The target is the putative ABC transporter ATP-binding protein YhcG from Marinococcus.

Target sequence: MITFDGVTKKFLNHTALENVTIEIPAKGVTGVVGENGSGKSTLLKLAGGLLRPDKGEVTYKGAPVSRKDSSRIAYLSENDHIYAFFRIDELINYQASQFPDFNKQRAYDMLDFMNLDPAQRIKTLSKGNRGRVKIVVTLAREAELLLLDEPLSGLDPIVRRSIIQSLVSFVDVEAQGVLISTHEVSEMDPLLDRVLVLRQQHVLDMEDSEAIREQFGVDTAGWMEHIYARERNVY

Starting nanobody, numbered sequentially along its chain: QLQLVESGGGLVQAGGSMRLSCAASRNINRWEVGWHRQAPGKQRELVAKILLFFPDYADSVKGRFTISRDNTKNTVYLQMNSLKVEDTAVYYCAAFRIARGLTYWGQGTQVTVSS

A model of the two together, with the target as the first chain:
């Protein structure tokens, strides 16, 4: 369980999250959905201990999160860089030397799954294939929690599909938790166990994907439209 | 533990259609589910598989067979059209969880295509 208790985070004169109280299950796949600027990246960074809240507390399994949790948490940022001078296999060896929980065999299994040549130099890769390599090195971590910030952003549909298929194939949702941020939920909906809606620096709602489909009779996009309409009518 | 139960097999004339069903005892949404077949005297071969909603087909059935799933019923279907005598086999449902290396098989259902 990842717990936010009255969490506010500010940068300069900008509030990124305000008075957030939510409990996120530590296992399964949680979609963090909202428009750009709604606080998605900040929420993920707080959950990973990469940021400290200005008010409130973030806990993981009952203990305050900090940068020391990096041995248990893998983070993929939207703007991540990978070393261009490496071949893919050299990057894998480097990652394995830096992270004791890095599984090289899983990394090579995912390269085969995505049809990537381990001998290829990263500097020669397309944007799409660099995106795939970032996913490979992140998911090869046997981390308890995977934090994926806009992992599909700026990628073509074929690459996005391969990343979604890799998440389903290589993440053990009974042993691992995943938080995936996106501003467009439709592509990720099939892999989500629950959806957390952010708007204007606040958490509006969180619901199980099965409940959305079975009890509310709509897909995730339809449910989000209902939540947005509800908020307008209340105020 | 996962149980798979196939149904829908039987006798059909060449050119006909048949739909196989594979009902799972629990949620299989993240499992790769596939249909394999074994003709007499031959090795078992992959016919079609599906991961999430992304199907993949053996060349011999492409365009004639369609795999689909209904996650609300934990069921995977194989719609078989334009059946040929060469399609005669025992058809097995298999579910594979790549992350854990687990594979489960059904008991199989006979499909017989008569000329």
């Amino acid at each position: 369980m990842i717990t936010f208790d009255g969490v506010t985070k500010k940068f300069l004169n900008h509030t990124a999250l305000e008075n957030v109280t939510i409990e996120i299950p530590a296992k399964g796949v949680t979609g963090v959905v909202g428009e750009n600027g709604s606080g998605k990246s900040t929420l993920l960074k707080l959950a990973g201990g990469l940021l400290r809240p200005d008010k409130g507390e973030v806990t993981y399994k009952g203990a305050p999160v900090s940068r020391k949790d990096s041995s248990r948490i893998a983070y993929l940022s939207e703007n991540d860089h990978i070393y261009a001078f490496f071949r893919i296999d050299e990057l894998i060896n480097y990652q394995a030397s830096q992270f004791p929980d890095f599984n090289k065999q899983r990394a090579y299994d995912m390269l085969d799954f995505m049809n990537l040549d381990p001998a290829q130099r990263i500097k020669t890769l397309s944007k799409g294939n660099r995106g795939r390599v970032k996913i490979v090195v992140t998911l090869a971590r046997e981390a308890e929690l995977l934090l994926l910030d806009e992992p599909l952003s700026g990628l073509d549909p074929i690459v996005r599909r391969s990343i979604i298929q890799s998440l389903v194939s290589f993440v053990d949702v009974e042993a691992q938790g995943v938080l995936i941020s996106t501003h467009e939920v439709s592509e990720m909906d099939p892999l989500l166990d629950r959806v957390l809606v952010l708007r204007q620096q606040h958490v509006l709602d969180m619901e199980d994907s099965e409940a959305i489909r079975e009890q509310f009779g709509v897909d995730t996009a339809g449910w989000m439209e209902h939540i947005y309409a509800r908020e307008r009518n209340v105020y | 533990q996962l149980q798979l139960v196939e149904s829908g097999g039987g006798l059909v004339q060449a050119g006909g259609s048949m739909r196989l069903s594979c009902a799972a005892s629990r949620n299989i949404n993240r499992w790769e589910v596939g249909w394999h077949r074994q003709a007499p005297g031959k090795q078992r071969e992959l016919v079609a598989k599906i991961l999430l909603f992304f199907p993949d087909y053996a060349d011999s059935v492409k365009g004639r067979f369609t795999i689909s799933r209904d996650n609300t019923k934990n069921t995977v279907y194989l719609q078989m059209n334009s059946l040929k005598v060469e399609d005669t086999a025992v058809y097995y449902c298999a579910a594979f969880r790549i992350a854990r290396g687990l594979t489960y098989w059904g008991q199989g259902t006979q499909v017989t295509v008569s000329s």

Every structure and outcome here is a model's prediction, not an experimental measurement.

## A hydroxyl at 99

What does A99S do in the binder's CDR3 loop? Predicted affinity falls, so the starting design remains the reference, the best so far. Ala99 rests against the target's Asp172 and forms a backbone-to-backbone hydrogen bond with its Ser169. Serine could make the same bond, but this design has no reliable pose to show what changes.

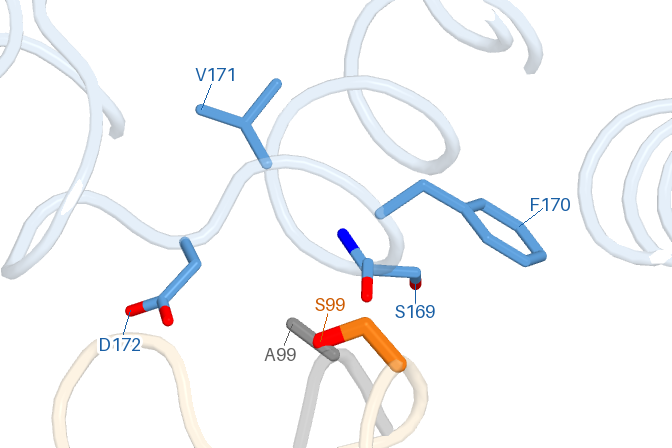
A99S laid onto the earlier design's pose, with the old side chain gray, the new one orange and target residues Ser169 to Asp172 blue. Dashes in these pictures mark polar contacts in a single prediction; the discussion ignores those that don't recur across predictions.

## Phenylalanine at 30

How does R30F fare in CDR1? It ranks worse and is dropped. Arg30 lies against the target's Val168 and Val173, hydrogen-bonds to the Leu191 backbone and forms a salt bridge with Asp193. Phenylalanine may give up those polar bonds without enough packing in return, though its placement is uncertain.

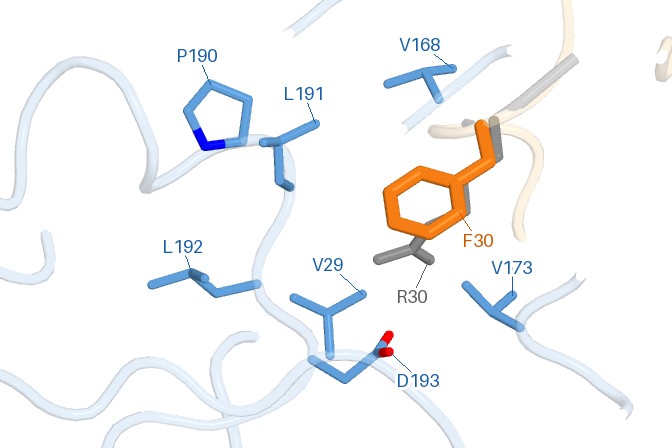
R30F beside target Val168, Val173, Leu191 and Asp193.

## Tyrosines at 30 and 100

What about R30Y+R100Y, spanning CDR1 and CDR3? Predicted affinity falls, and the reference stands. Neutral tyrosines cannot reproduce the salt bridges from Arg30 to the target's Asp193, or from Arg100 to its Asp172 and Glu174. That is a plausible cost, but the pose is unreliable and neither swap is tested alone.

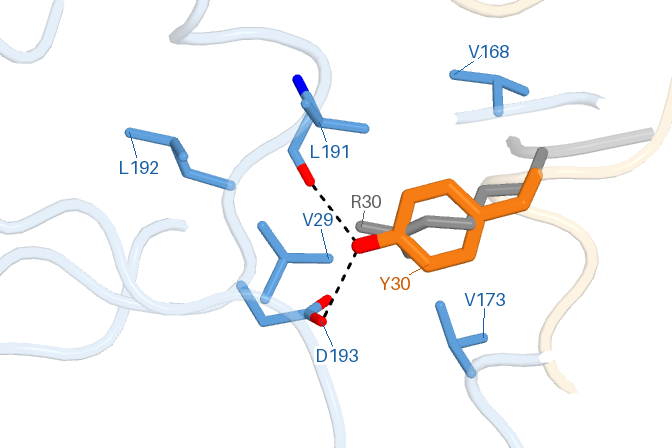
R30Y with target Val168, Val173, Leu191 and Asp193.

## Arginine at 29

Does N29R in CDR1 change the ranking? The design ranks better and becomes the reference. Asn29 has no lasting contact, whereas the longer arginine forms a salt bridge with the target's Asp193 and hydrogen-bonds to the backbone of Pro190 and Leu192. These new bonds probably explain the gain.

Elsewhere, the binder's Pro55 backbone gains a hydrogen bond to target Arg161, and the binder's Arg97 trades its salt bridge with target Asp172 for a hydrogen bond to the Val168 backbone.

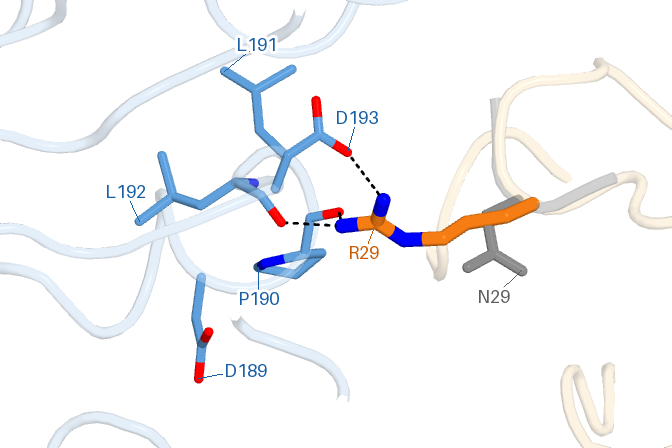
N29R alongside target residues Asp189 to Asp193.

## Isoleucine at 53

What happens with F53I in CDR2? Predicted affinity rises, and the swap joins N29R in the reference. Both side chains sit against the target's Pro190. A compact aliphatic group may fit the proline ring more comfortably, but the contacts alone do not explain the difference.

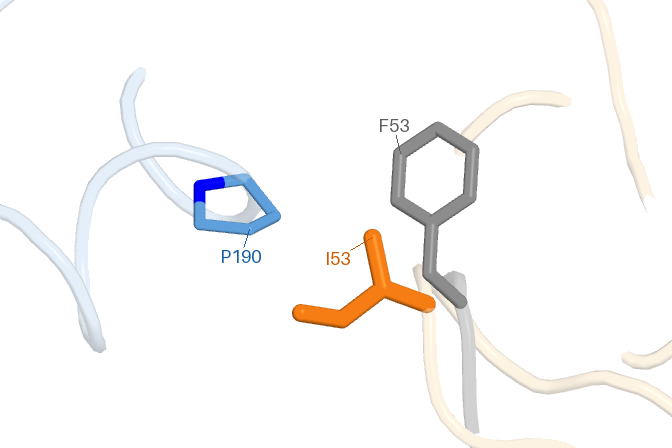
F53I next to target Pro190.

## Leucine at 54

And F54L, one position along? This design ranks far worse, so Phe54 stays. Its ring lies across Arg161, Ile164 and Gln165 on a target helix. Leucine is also hydrophobic but may be too small to cover that surface, although there is no dependable pose to check.

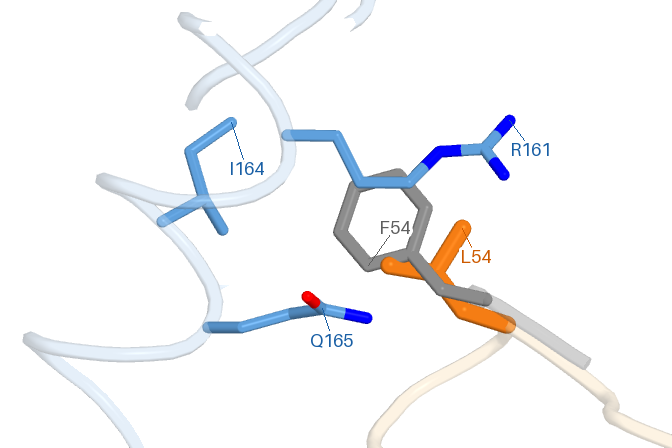
F54L with target Arg161, Ile164 and Gln165.

## Methionine at 29, isoleucine at 30

Where does R29M+R30I land? Predicted affinity falls sharply, and the reference keeps both CDR1 arginines. They pair with the target's Asp193 and hydrogen-bond to the backbone from Pro190 to Leu192, jobs these nonpolar side chains cannot take over. Losing that whole network is a likely cause, though the design cannot be placed with confidence.

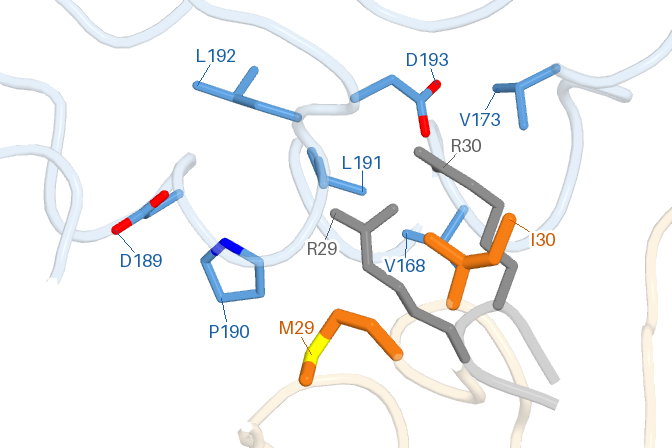
R29M+R30I near target Val168, Val173 and Asp189 to Asp193.

## Tyrosine at 97, arginine at 98

What comes of R97Y+I98R in CDR3? The pair ranks better, and both swaps enter the reference. Where Arg97 bonds to the target's Val168 backbone, Tyr97 leans on Asp172 and hydrogen-bonds to it. Arg98 keeps isoleucine's contacts with target Phe113, Ser169 and Phe170, a reminder that arginine's long stem can pack too. The binder's Leu52 also gains contact with target Leu191. Since the swaps arrive together, neither can claim the credit.

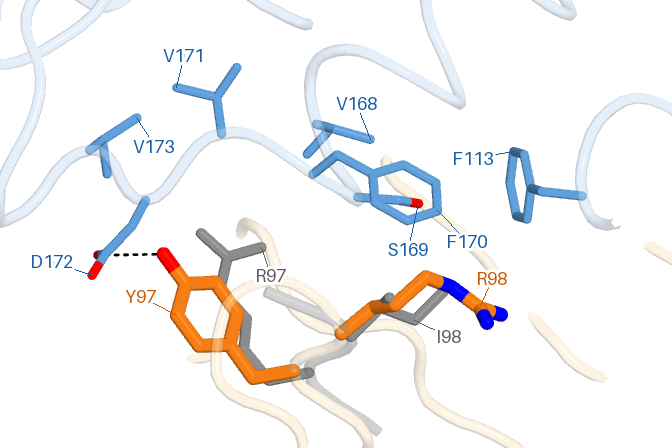
R97Y+I98R with target Phe113, Ser169, Phe170 and Asp172.

## Threonine at 99

How does A99T compare? It ranks worse, leaving alanine in place. Thr99 keeps the backbone bond to the target's Ser169 and the packing against Phe170 and Asp172, and even adds Val171. However, the binder's Leu52 loses target Leu191. With serine also ranking worse, this position seems to prefer a small side chain without a hydroxyl.

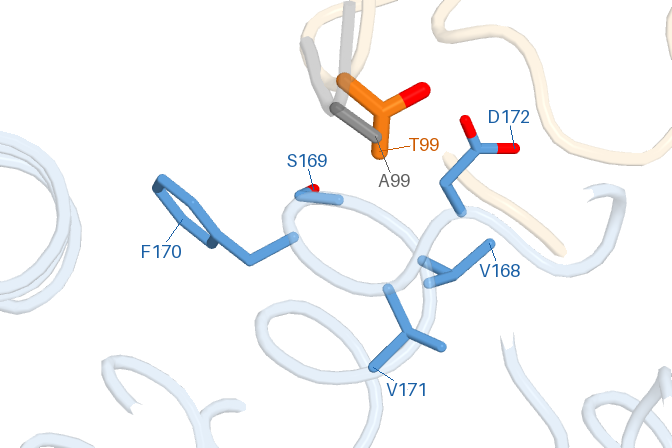
A99T beside target residues Val168 to Asp172.

## Isoleucine at 54

What is the effect of F54I? Predicted affinity falls steeply, and the reference is unchanged. Ile54 still touches the target's Arg161 and Gln165 but misses Ile164. The binder's Arg30 and Leu52 also lose target Val168 and Leu191, respectively. Together with F54L, this suggests that the helix needs the reach and flat face of the ring.

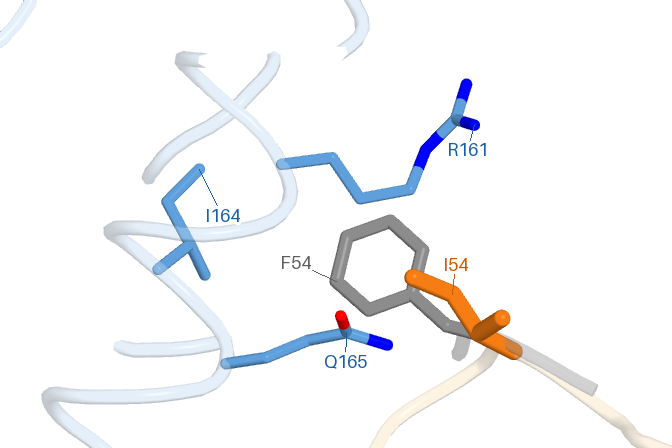
F54I against target Arg161, Ile164 and Gln165.

## Isoleucine at 52

Does L52I in CDR2 make a difference? Yes, it ranks worse and is set aside. Ile52 retains the target's Val168 and Pro190 but not Leu191, and the binder's Arg30 slips off Val168. Isoleucine branches closer to the backbone than leucine does, which may fill this hydrophobic patch less well.

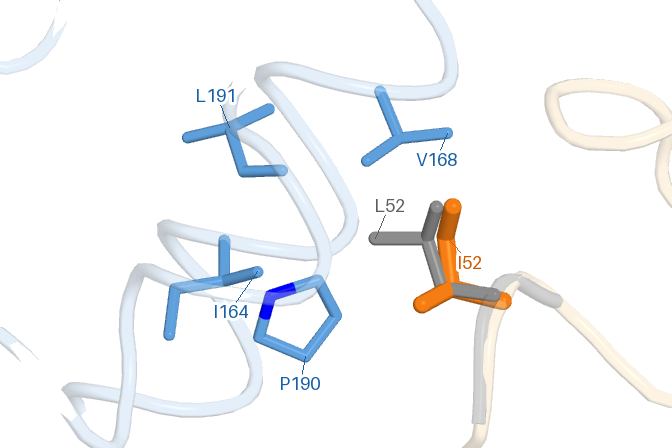
L52I among target Ile164, Val168, Pro190 and Leu191.

## Threonine at 26, tryptophan at 30

What does R26T+R30W do to CDR1? Predicted affinity holds about level, so the reference stays. Arg26 only grazes the target's Glu174, and Thr26 finds no regular partner. Trp30 gives up arginine's polar bonds but keeps target Val168 and Val173 while adding packing against Val29 and Leu191.

Meanwhile, the binder's Arg29 gains a hydrogen bond to the target's Leu191 backbone, and its Ala99 loses target Phe170. Broader packing may offset the missing salt bridge, though tryptophan is not tested alone.

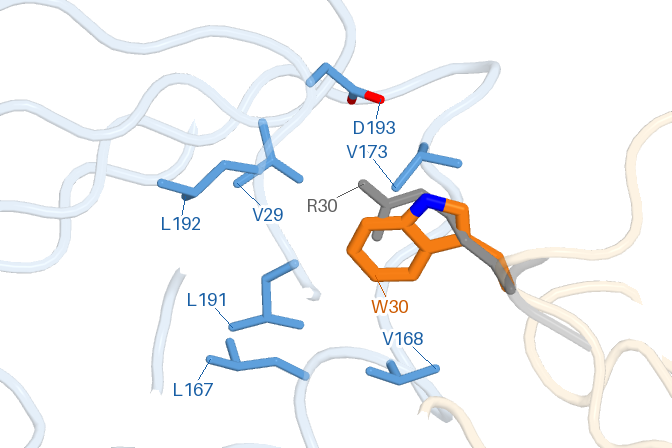
R30W with target Val29, Val168, Val173, Leu191 and Asp193.

## Lysine at 30, leucine at 54

How does R30K+F54L turn out? It ranks far worse, and neither swap is kept. Lys30 reproduces arginine's contacts, including the salt bridge to target Asp193. Leu54 loses target Ile164, while the binder's Leu52 loses target Leu191. F54L is the likelier cause, given its large cost alone in an earlier design.

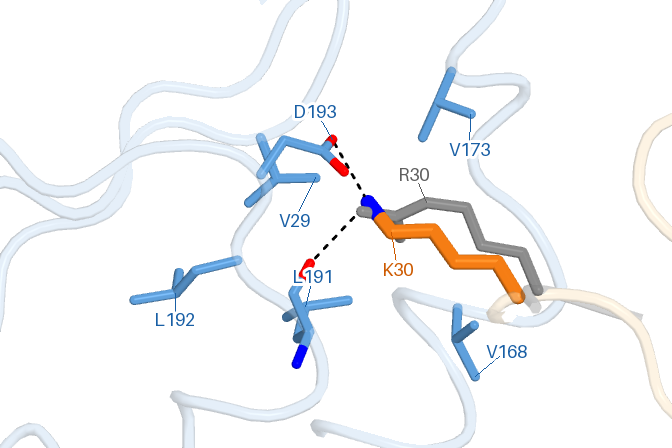
R30K near target Val168, Val173, Leu191 and Asp193.

## Asparagine at 29, isoleucine at 98

What if R29N+R98I restores two starting residues? Predicted affinity falls a long way, so the reference holds. Asn29 lacks arginine's bonds to the target's Asp193 and nearby backbone, although it also removes a positive charge close to target Arg213. Ile98 here touches target Ser169 but not Phe113 or Phe170, and the binder's Leu52 loses target Leu191. The result agrees with the earlier gain from N29R, but does not isolate position 98.

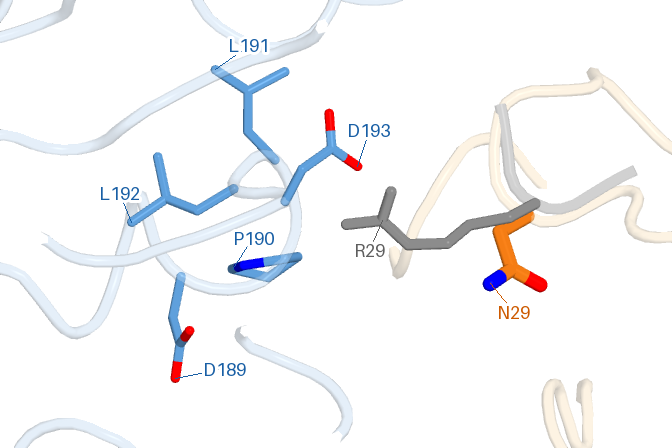
R29N beside target residues Asp189 to Asp193.

## What the predictions favor

The best design carries N29R+F53I+R97Y+I98R. It ranks far better than the start, and its interface is predicted with confidence.

Final sequence: QLQLVESGGGLVQAGGSMRLSCAASRNIRRWEVGWHRQAPGKQRELVAKILLIFPDYADSVKGRFTISRDNTKNTVYLQMNSLKVEDTAVYYCAAFYRARGLTYWGQGTQVTVSS

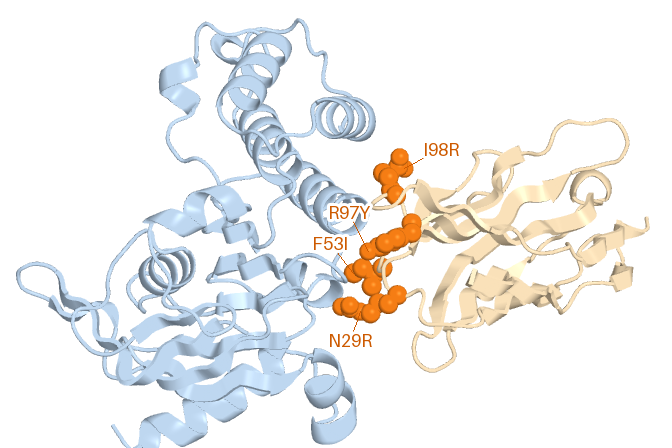
The whole final complex, with the target pale blue, the binder pale orange and side chains that differ from the start as orange spheres.

In CDR1, the predictions favor arginine at 29 to reach the target's Asp193 and neighboring backbone. Position 30 suits arginine, which combines packing with polar bonds, though tryptophan is tolerated alongside R26T.

In CDR2, they favor hydrophobic side chains of particular shapes: Leu52 against target Val168, Pro190 and Leu191, Ile53 on Pro190, and Phe54 across Arg161, Ile164 and Gln165. The binder's Leu51 also packs here but is never varied.

In CDR3, the preferred arrangement is Tyr97 with Arg98, a small Ala99 beside the target's Ser169, and a positive Arg100 facing its Asp172 and Glu174.

The swaps to avoid most are leucine or isoleucine at 54 and the combinations that remove Arg29. Smaller predicted penalties follow serine or threonine at 99, isoleucine at 52, phenylalanine at 30, and tyrosines at both 30 and 100.